# Side-chain changes in a nanobody against a DUF4974 protein

The target is a DUF4974 domain-containing protein from Sphingobacteriaceae.

Target sequence: MKVFNQEEHLSVINAPSTLHPDVMISVFKTNVCSLVDAQSILRFLYKKYPDGMFNFDLEDHDRVFRIAYHQDIISDVVTILKERNFMCEIL

Starting nanobody, numbered sequentially rather than by an antibody scheme: QLQLVESGGGLVQAGGSLRLSCTASGSYWLMGWFRQGPGKEREFVAYIISRTGRTYYADSVKGRFTISRDNAKNTLYLQMNSLKSEDTAVYYCAAIDAGIPFTDVWGKGTRVTVSS

Here is the predicted structure of the unmutated complex.
């Protein structure tokens, strides 16, 4: 079981990091459920956004996907997943 | 859990140089330096992205401070040159833990005093 931040630390859900105001952490609900698909998506994202941090929680009921980046890339990330026929909805 | 240990603070004359060190006990996405001067709010100084090594600096320190790292020791350095009295502060090493969830981690700080 993955431990999520306490409610008072919902900074990992669509909020700037307290460390640096330009760093955005966003959390998505997805239907990505296989390691092969997750790795393919991550490979593409790290090629396009090498400074970013991306991970999937494939065991989570919502198949949670997390991003951290120093610019707002939410729209591009949603588009990338939708083009691959995956659902991606910001939490 | 990720832990950060700073060292290298001290008293230095204006125009002088000092190097700070911060050793991390684990993986991070972003690690850097922040400072808090007397009676001031904490402010960003510089950070580095673990994956790419890309660095970013506050405008007030560009050209004078250089961030670097030794990956074998998991240690971050801040070389501070041409120090000014305005640089007097407690300097904190801080990082975003690469684990889930992404959480801010702070060191205890190291004091830098720049005398005129």
């Amino acid at each position: 079981m993955k431990v999520f931040n306490q409610e008072e630390h919902l900074s990992v859900i669509n909020a700037p990091s307290t460390l640096h105001p330009d760093v955005m952490i966003s959390v998505f609900k997805t239907n990505v459920c296989s390691l092969v698909d997750a790795q393919s998506i991550l490979r593409f994202l790290y090629k396009k956004y090498p400074d970013g941090m991306f991970n999937f929680d494939l065991e989570d009921h919502d198949r949670v996907f997390r991003i951290a980046y120093h610019q707002d890339i939410i729209s591009d990330v949603v588009t990338i997943l939708k083009e691959r026929n995956f659902m991606c909805e910001i939490l | 859990q990720l832990q950060l240990v700073e060292s290298g603070g001290g008293l230095v004359q204006a125009g002088g140089s000092l190097r700070l060190s911060c050793t991390a006990s684990g993986s991070y996405w972003l690690m850097g330096w922040f400072r808090q001067g007397p009676g001031k709010e904490r402010e960003f100084v510089a950070y580095i992205i673990s994956r790419t090594g890309r660095t970013y600096y506050a405008d007030s320190v560009k050209g004078r401070f250089t961030i670097s790292r030794d990956n074998a020791k998991n240690t971050l350095y801040l070389q501070m040159n041409s120090l000014k009295s305005e640089d007097t502060a407690v300097y904190y090493c801080a990082a975003i833990d690469a684990g889930i969830p992404f959480t801010d981690v702070w060191g205890k700080g190291t004091r830098v005093t720049v005398s005129s």

Nothing here has been tested at the bench: all structures and effects on binding are computed predictions.

## CDR3 and its neighbouring loops

The first variant, R51I+P101L, places aliphatic side chains in the binder's CDR2 and CDR3. The starting design has no reliable placement on the target, so the old residues' contacts are unknown. Predicted affinity falls. The variant's placement is also uncertain, leaving no contacts to explain the loss.

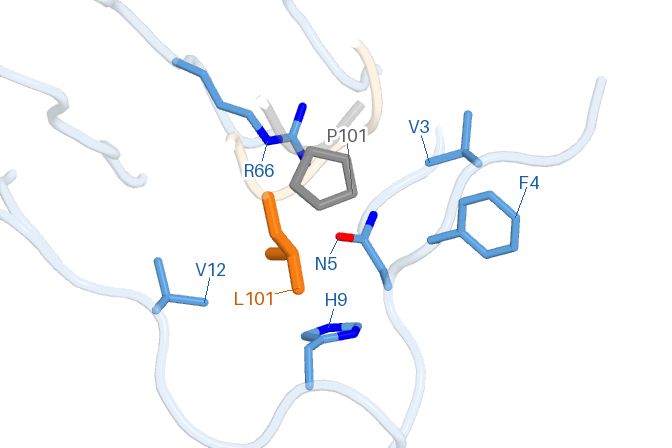
P101L near target H9, V12 and R66, with the old side chain gray, the new one orange and target residues blue. Only one of the repeated predictions is pictured each time, with dashes for its possible hydrogen bonds; a bond that most other predictions lack is treated as absent in the text.

F102L+D104Y alters two CDR3 residues of the starting design, again without known partners. Predicted affinity stays about level, the binding mode remains unresolved, and neither change is kept.

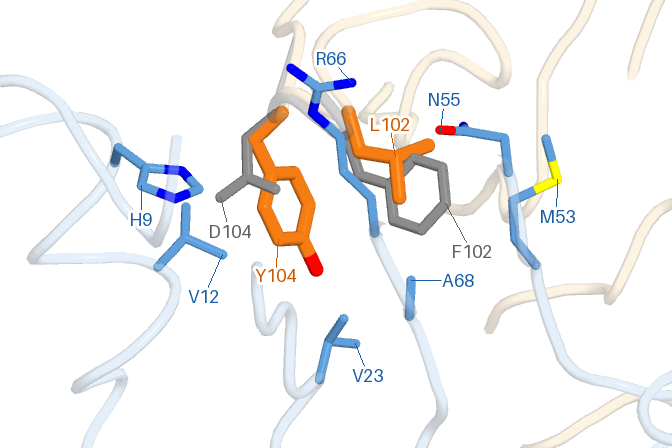
F102L+D104Y near target V23, M53 and R66, with the old binder overlaid on the new pose.

F102M+D104E gives the same positions a flexible thioether and a longer acid. The modelled interface improves greatly, making this the best design so far. In a now well-defined complex, binder M102 lies against target strand residues I25, M53, R66 and A68, while E104 hydrogen-bonds to target loop residues S17, T18 and L19. Methionine may mould to the sheet, and glutamate may reach donors beyond aspartate's range, but their contributions cannot be separated.

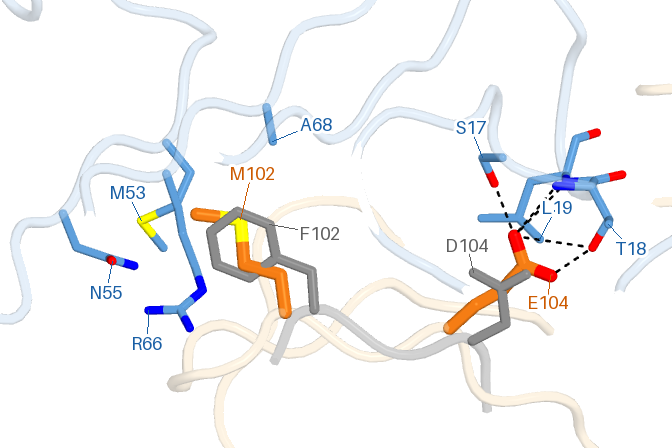
F102M+D104E among target S17, T18, L19, M53, R66 and A68.

## Around target residues 50–55

R51D+A98Y replaces binder R51, which rests against target helix residue Y46 and hydrogen-bonds to the P50 backbone, and A98, which touches target M53. The variant is predicted to bind far worse and loses its defined placement. An acid near target D51 or crowding at M53 could be responsible.

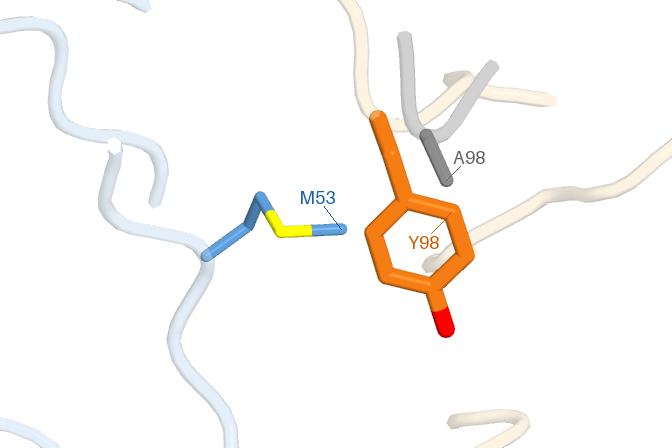
A98Y beside target M53, overlaid on the earlier pose.

T52F changes a CDR2 threonine that contacts target P50 and hydrogen-bonds to D51. Predicted affinity falls steeply, and no dependable complex emerges. Phenylalanine lacks the hydroxyl and is probably too bulky beside this target loop.

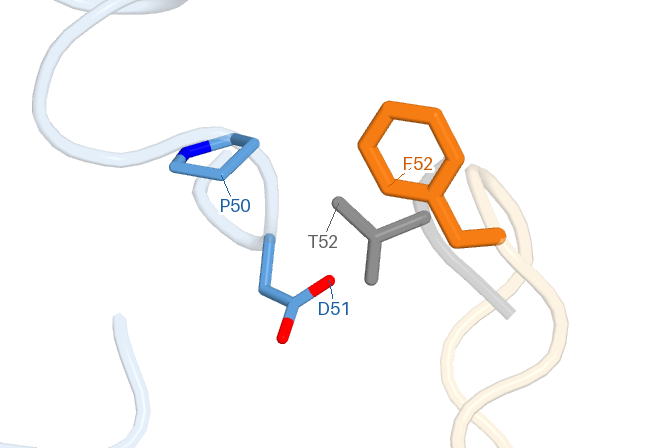
T52F beside target P50 and D51.

W29Y exchanges a CDR1 tryptophan that spans target V23, G52, M53, A68 and Y69 and hydrogen-bonds to the D51 backbone. The variant is far inferior by the score. Its orientation is uncertain, plausibly because a single ring cannot cover the same surface as the indole.

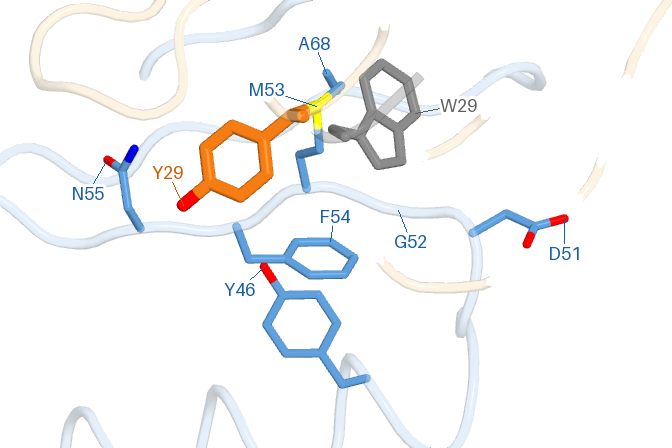
W29Y near target D51, G52, M53 and A68.

W29M+G99F replaces that tryptophan together with a CDR3 glycine that grazes target N55. Binding is predicted to be much weaker, with no settled arrangement. Methionine offers neither the indole's flat face nor its hydrogen-bond donor, and phenylalanine may not fit at the glycine's site.

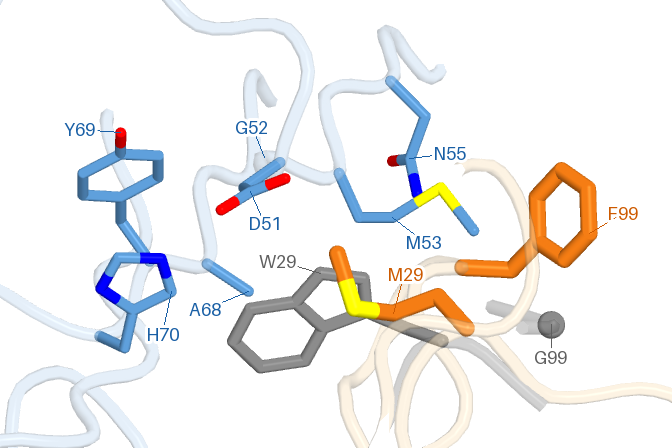
W29M+G99F near target M53, N55 and A68, overlaid on the earlier pose.

## The target's strands

P101E puts an acid in place of a CDR3 proline that only brushes target R66. The variant is predicted to bind more tightly and becomes the best design so far. E101 forms a salt bridge with R66, binder I100 gains a backbone hydrogen bond to target N55, and M102 reaches target I67. Charge pairing and release of proline's backbone constraint may both help seat the loop.

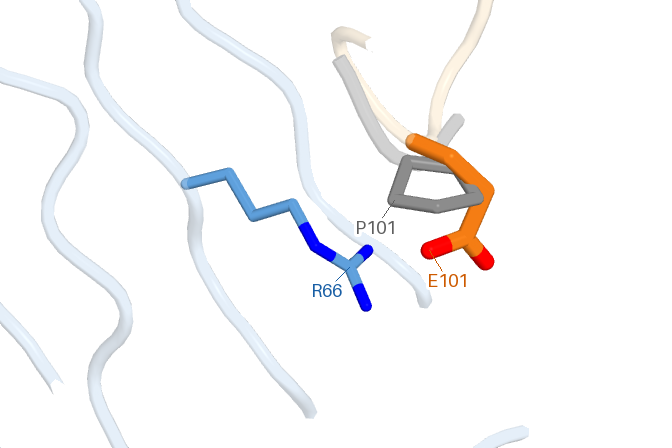
P101E beside target R66.

W29Y+G99V alters the binder's broadly contacting tryptophan and the glycine that now skims target M53 and N55. The modelled interface deteriorates severely. Y29 retains only M53, and V99 scarcely meets N55. Although binder F34 gains target H20, binder L30, I49 and I96 lose target V23, H70 and I25, respectively, suggesting a disturbance across all three loops.

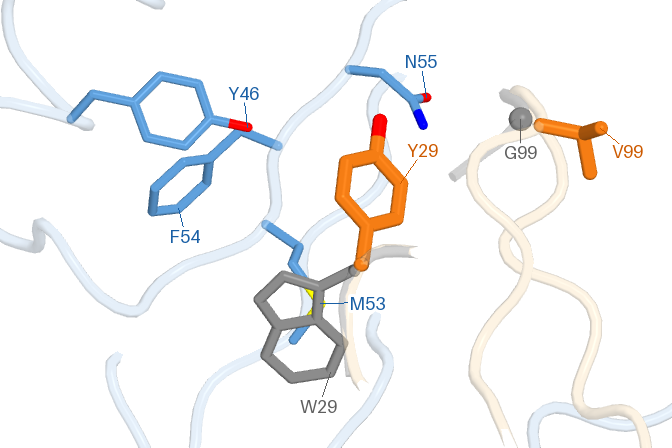
W29Y+G99V near target M53 and N55, with the old binder overlaid on the new pose.

## The target loops carrying H20, D51 and H70

I49D+Y56H changes two binder residues in and beside CDR2. I49 touches target D51 and H70, and Y56 hydrogen-bonds to both. Predicted affinity falls sharply, and the binder cannot be placed reliably. Repulsion between the new aspartate and D51 is one plausible cause.

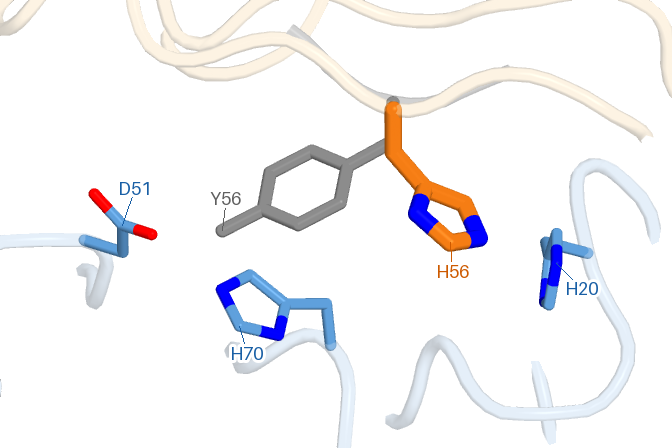
Y56H near target H20, D51 and H70, overlaid on the earlier pose.

I49T+I100L replaces the same isoleucine along with binder I100, which lies against target N55 and D57. This pair is predicted to bind much more weakly. T49 hydrogen-bonds to D51 but loses H70, while L100 keeps its backbone bond to N55 but loses D57. Binder Y56 and E104 also give up hydrogen bonds, so the new polar contact apparently cannot offset a poorer fit.

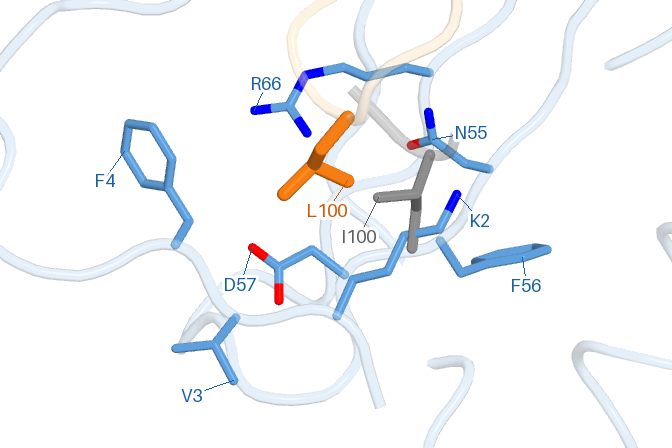
I100L near target N55, D57 and R66.

L30H+A95V changes binder L30, which contacts target V23, and A95, which lightly touches target L19 from the base of CDR3. By the score, the result is greatly inferior. No trustworthy geometry remains, though a polar ring beside V23 or extra bulk beneath CDR3 could account for the loss.

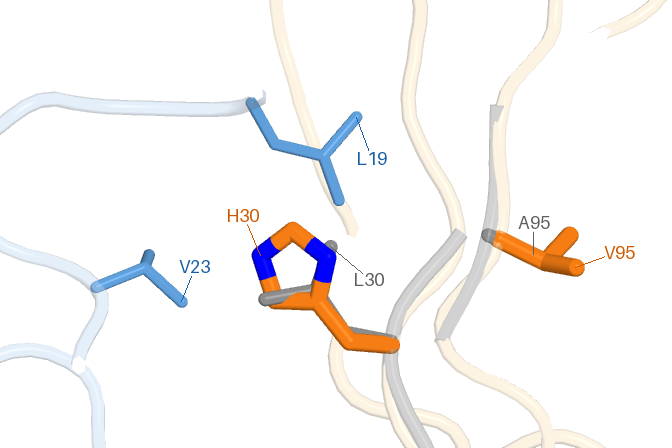
L30H+A95V near target L19 and V23, overlaid on the earlier pose.

Y47D+Y56F alters the binder tyrosines flanking CDR2: Y47 leans on target H20 and V23, and Y56 bonds to target D51 and H70. Predicted binding is essentially unchanged, and the pair is not carried forward. D47 makes only glancing contacts, F56 lies against H20 and H70, and binder F44 gains target P21 as several other contacts lapse. Neither tyrosine appears indispensable.

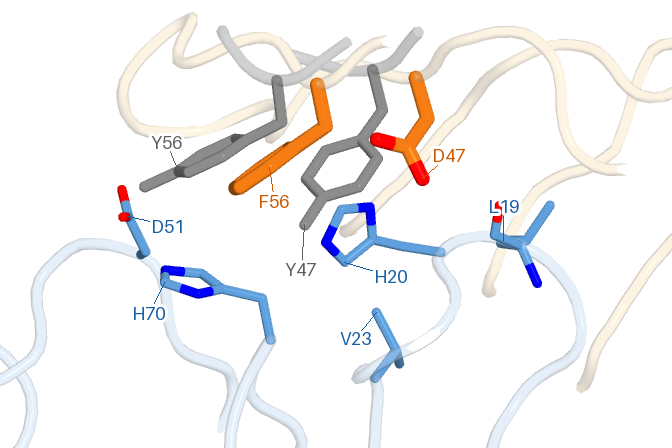
Y47D+Y56F near target H20, V23, D51 and H70.

Y47L+T52H replaces that first tyrosine and the binder threonine bonded to target D51. The variant is predicted to bind far worse, and its position on the target is unclear. Since position 47 has tolerated aspartate and T52F alone is damaging, suspicion falls on the ring at 52, although leucine may contribute.

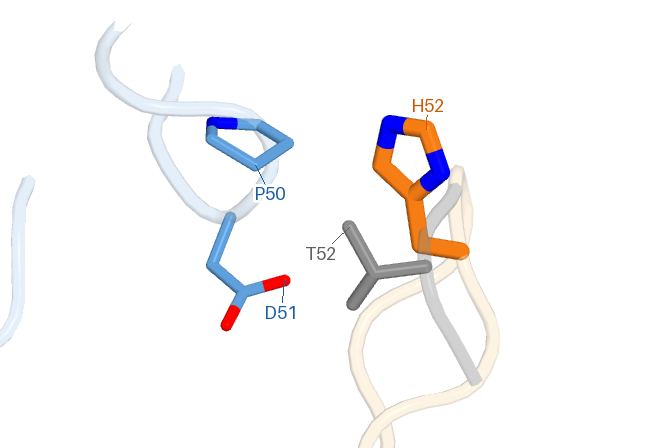
T52H beside target P50 and D51.

## The M53 patch and its polar edges

W29Y+M102F combines the smaller ring at binder position 29 with the original phenylalanine at 102. Both outgoing residues touch target M53 and A68. The modelled interface deteriorates markedly. F102 keeps all of methionine's partners, whereas Y29 loses target V23 and Y69, and binder I49 and Y56 lose packing against target H70. The contacts point toward the tyrosine without clearing the phenylalanine.

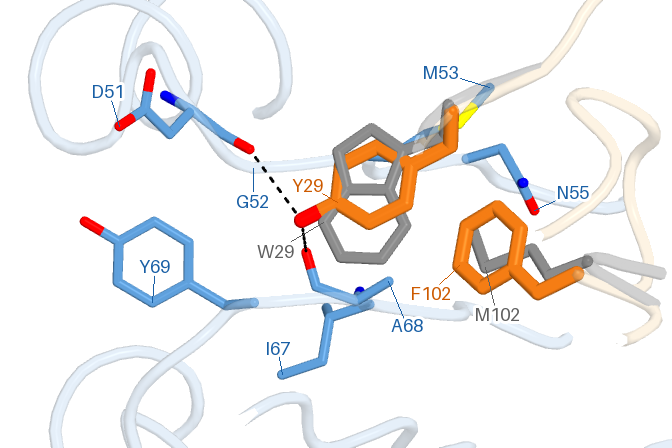
W29Y+M102F near target M53, I67 and A68, with the old binder overlaid on the new pose.

R54N+Y56D replaces a CDR2 arginine salt-bridged to target D51 and the tyrosine bonded to D51 and H70. Predicted affinity rises, and both changes join the best design so far. N54 hydrogen-bonds to D51, D56 has no persistent target partner, and binder L30 loses target V23. A compact amide may suit this edge, but the contacts do not explain the gain, and neither change can be credited alone.

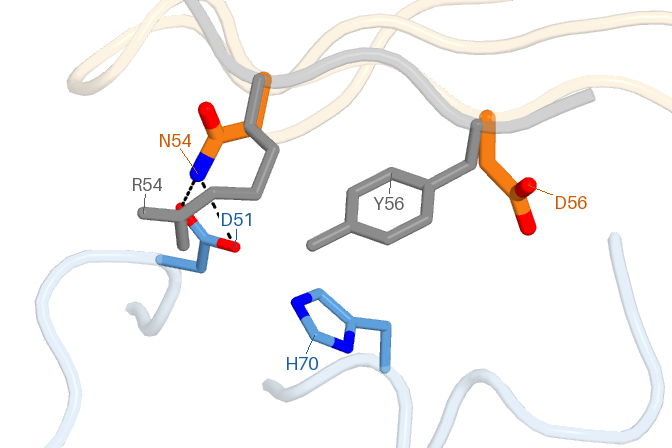
R54N+Y56D near target D51 and H70.

W29N+N54H changes the binder tryptophan over target M53 and the new asparagine bonded to target D51. The variant is predicted to bind far more weakly, with no credible placement. Loss of the indole's broad surface is a likely cause, though histidine's share is unknown.

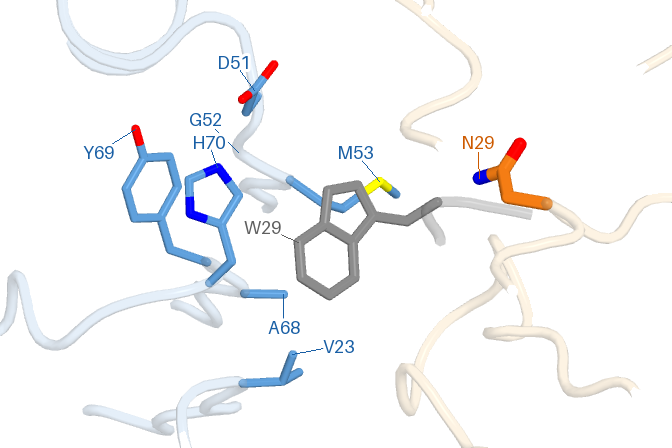
W29N near target V23, M53 and Y69, overlaid on the earlier pose.

W29Y alone, now in a binder carrying E101, N54 and D56, replaces a tryptophan whose partners are unchanged. Predicted affinity falls heavily. Y29 preserves the bond to the target D51 backbone and touches G52, M53 and A68, but misses V23 and Y69. The hydrogen bond thus seems insufficient without the larger ring system.

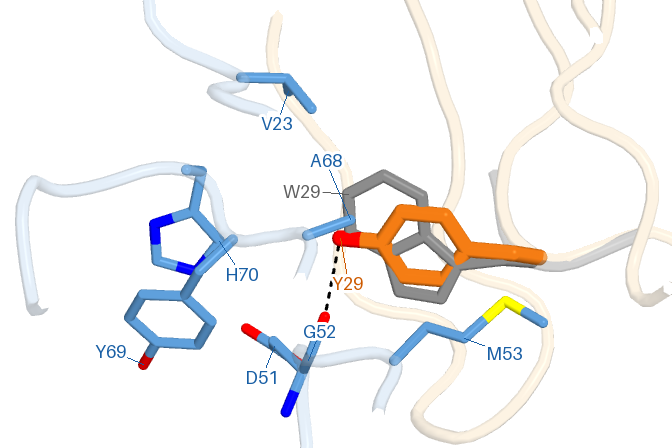
W29Y among target V23, D51, M53, A68 and Y69.

A94V+E104H alters both ends of CDR3, where A94 just reaches target L19 and E104 hydrogen-bonds to target T18 and the L19 backbone. The variant is far inferior by the score. The binder shifts: V94 has no stable contact, H104 merely grazes target I25, and binder W106 leaves L19. Losing the carboxylate probably releases this target loop, although valine's bulk may also matter.

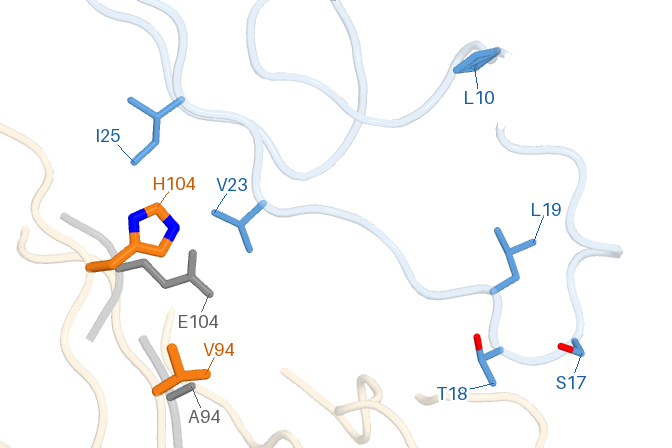
A94V+E104H near target T18, L19 and I25.

## The interface as a whole

The best design overall carries R54N+Y56D+P101E+F102M+D104E. It is predicted to bind far better than the start, with a confidently modelled interface.

Final sequence: QLQLVESGGGLVQAGGSLRLSCTASGSYWLMGWFRQGPGKEREFVAYIISRTGNTDYADSVKGRFTISRDNAKNTLYLQMNSLKSEDTAVYYCAAIDAGIEMTEVWGKGTRVTVSS

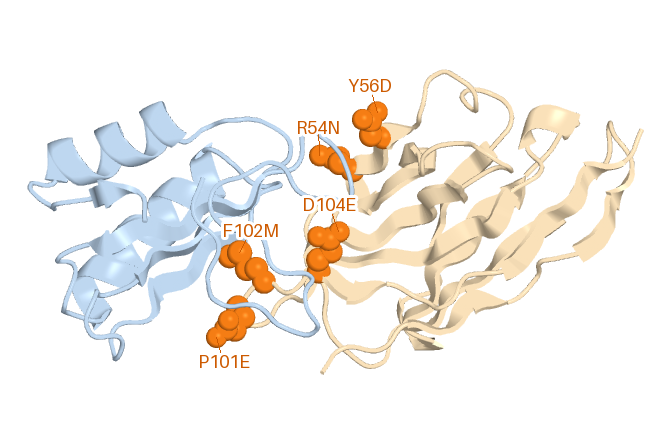
The final complex, with the target pale blue, the binder pale orange and side chains that differ from the start as orange spheres.

The predictions favor broad hydrophobic coverage around target M53, supplied by tryptophan at binder position 29 and methionine at 102. The evidence is firmer for tryptophan, since every variant lacking it fares far worse. They also favor two CDR3 glutamates, with E101 placed near target R66 and E104 bonding to the T18–L19 loop. Binder I100 adds backbone bonds to the target's strands, while F34, I96 and W106 surround target L19.

Around target D51, the predictions favor compact hydrogen-bonding residues, T52 and N54, alongside binder I49 and R51. Positions 47 and 56 appear more permissive. The clearest things to avoid are a smaller side chain at 29 and a ring at 52. On the weaker evidence of paired changes, the predictions also disfavor acids at 49 or 51, histidine at 30 or 104, and added bulk at 94, 95, 98 or 99.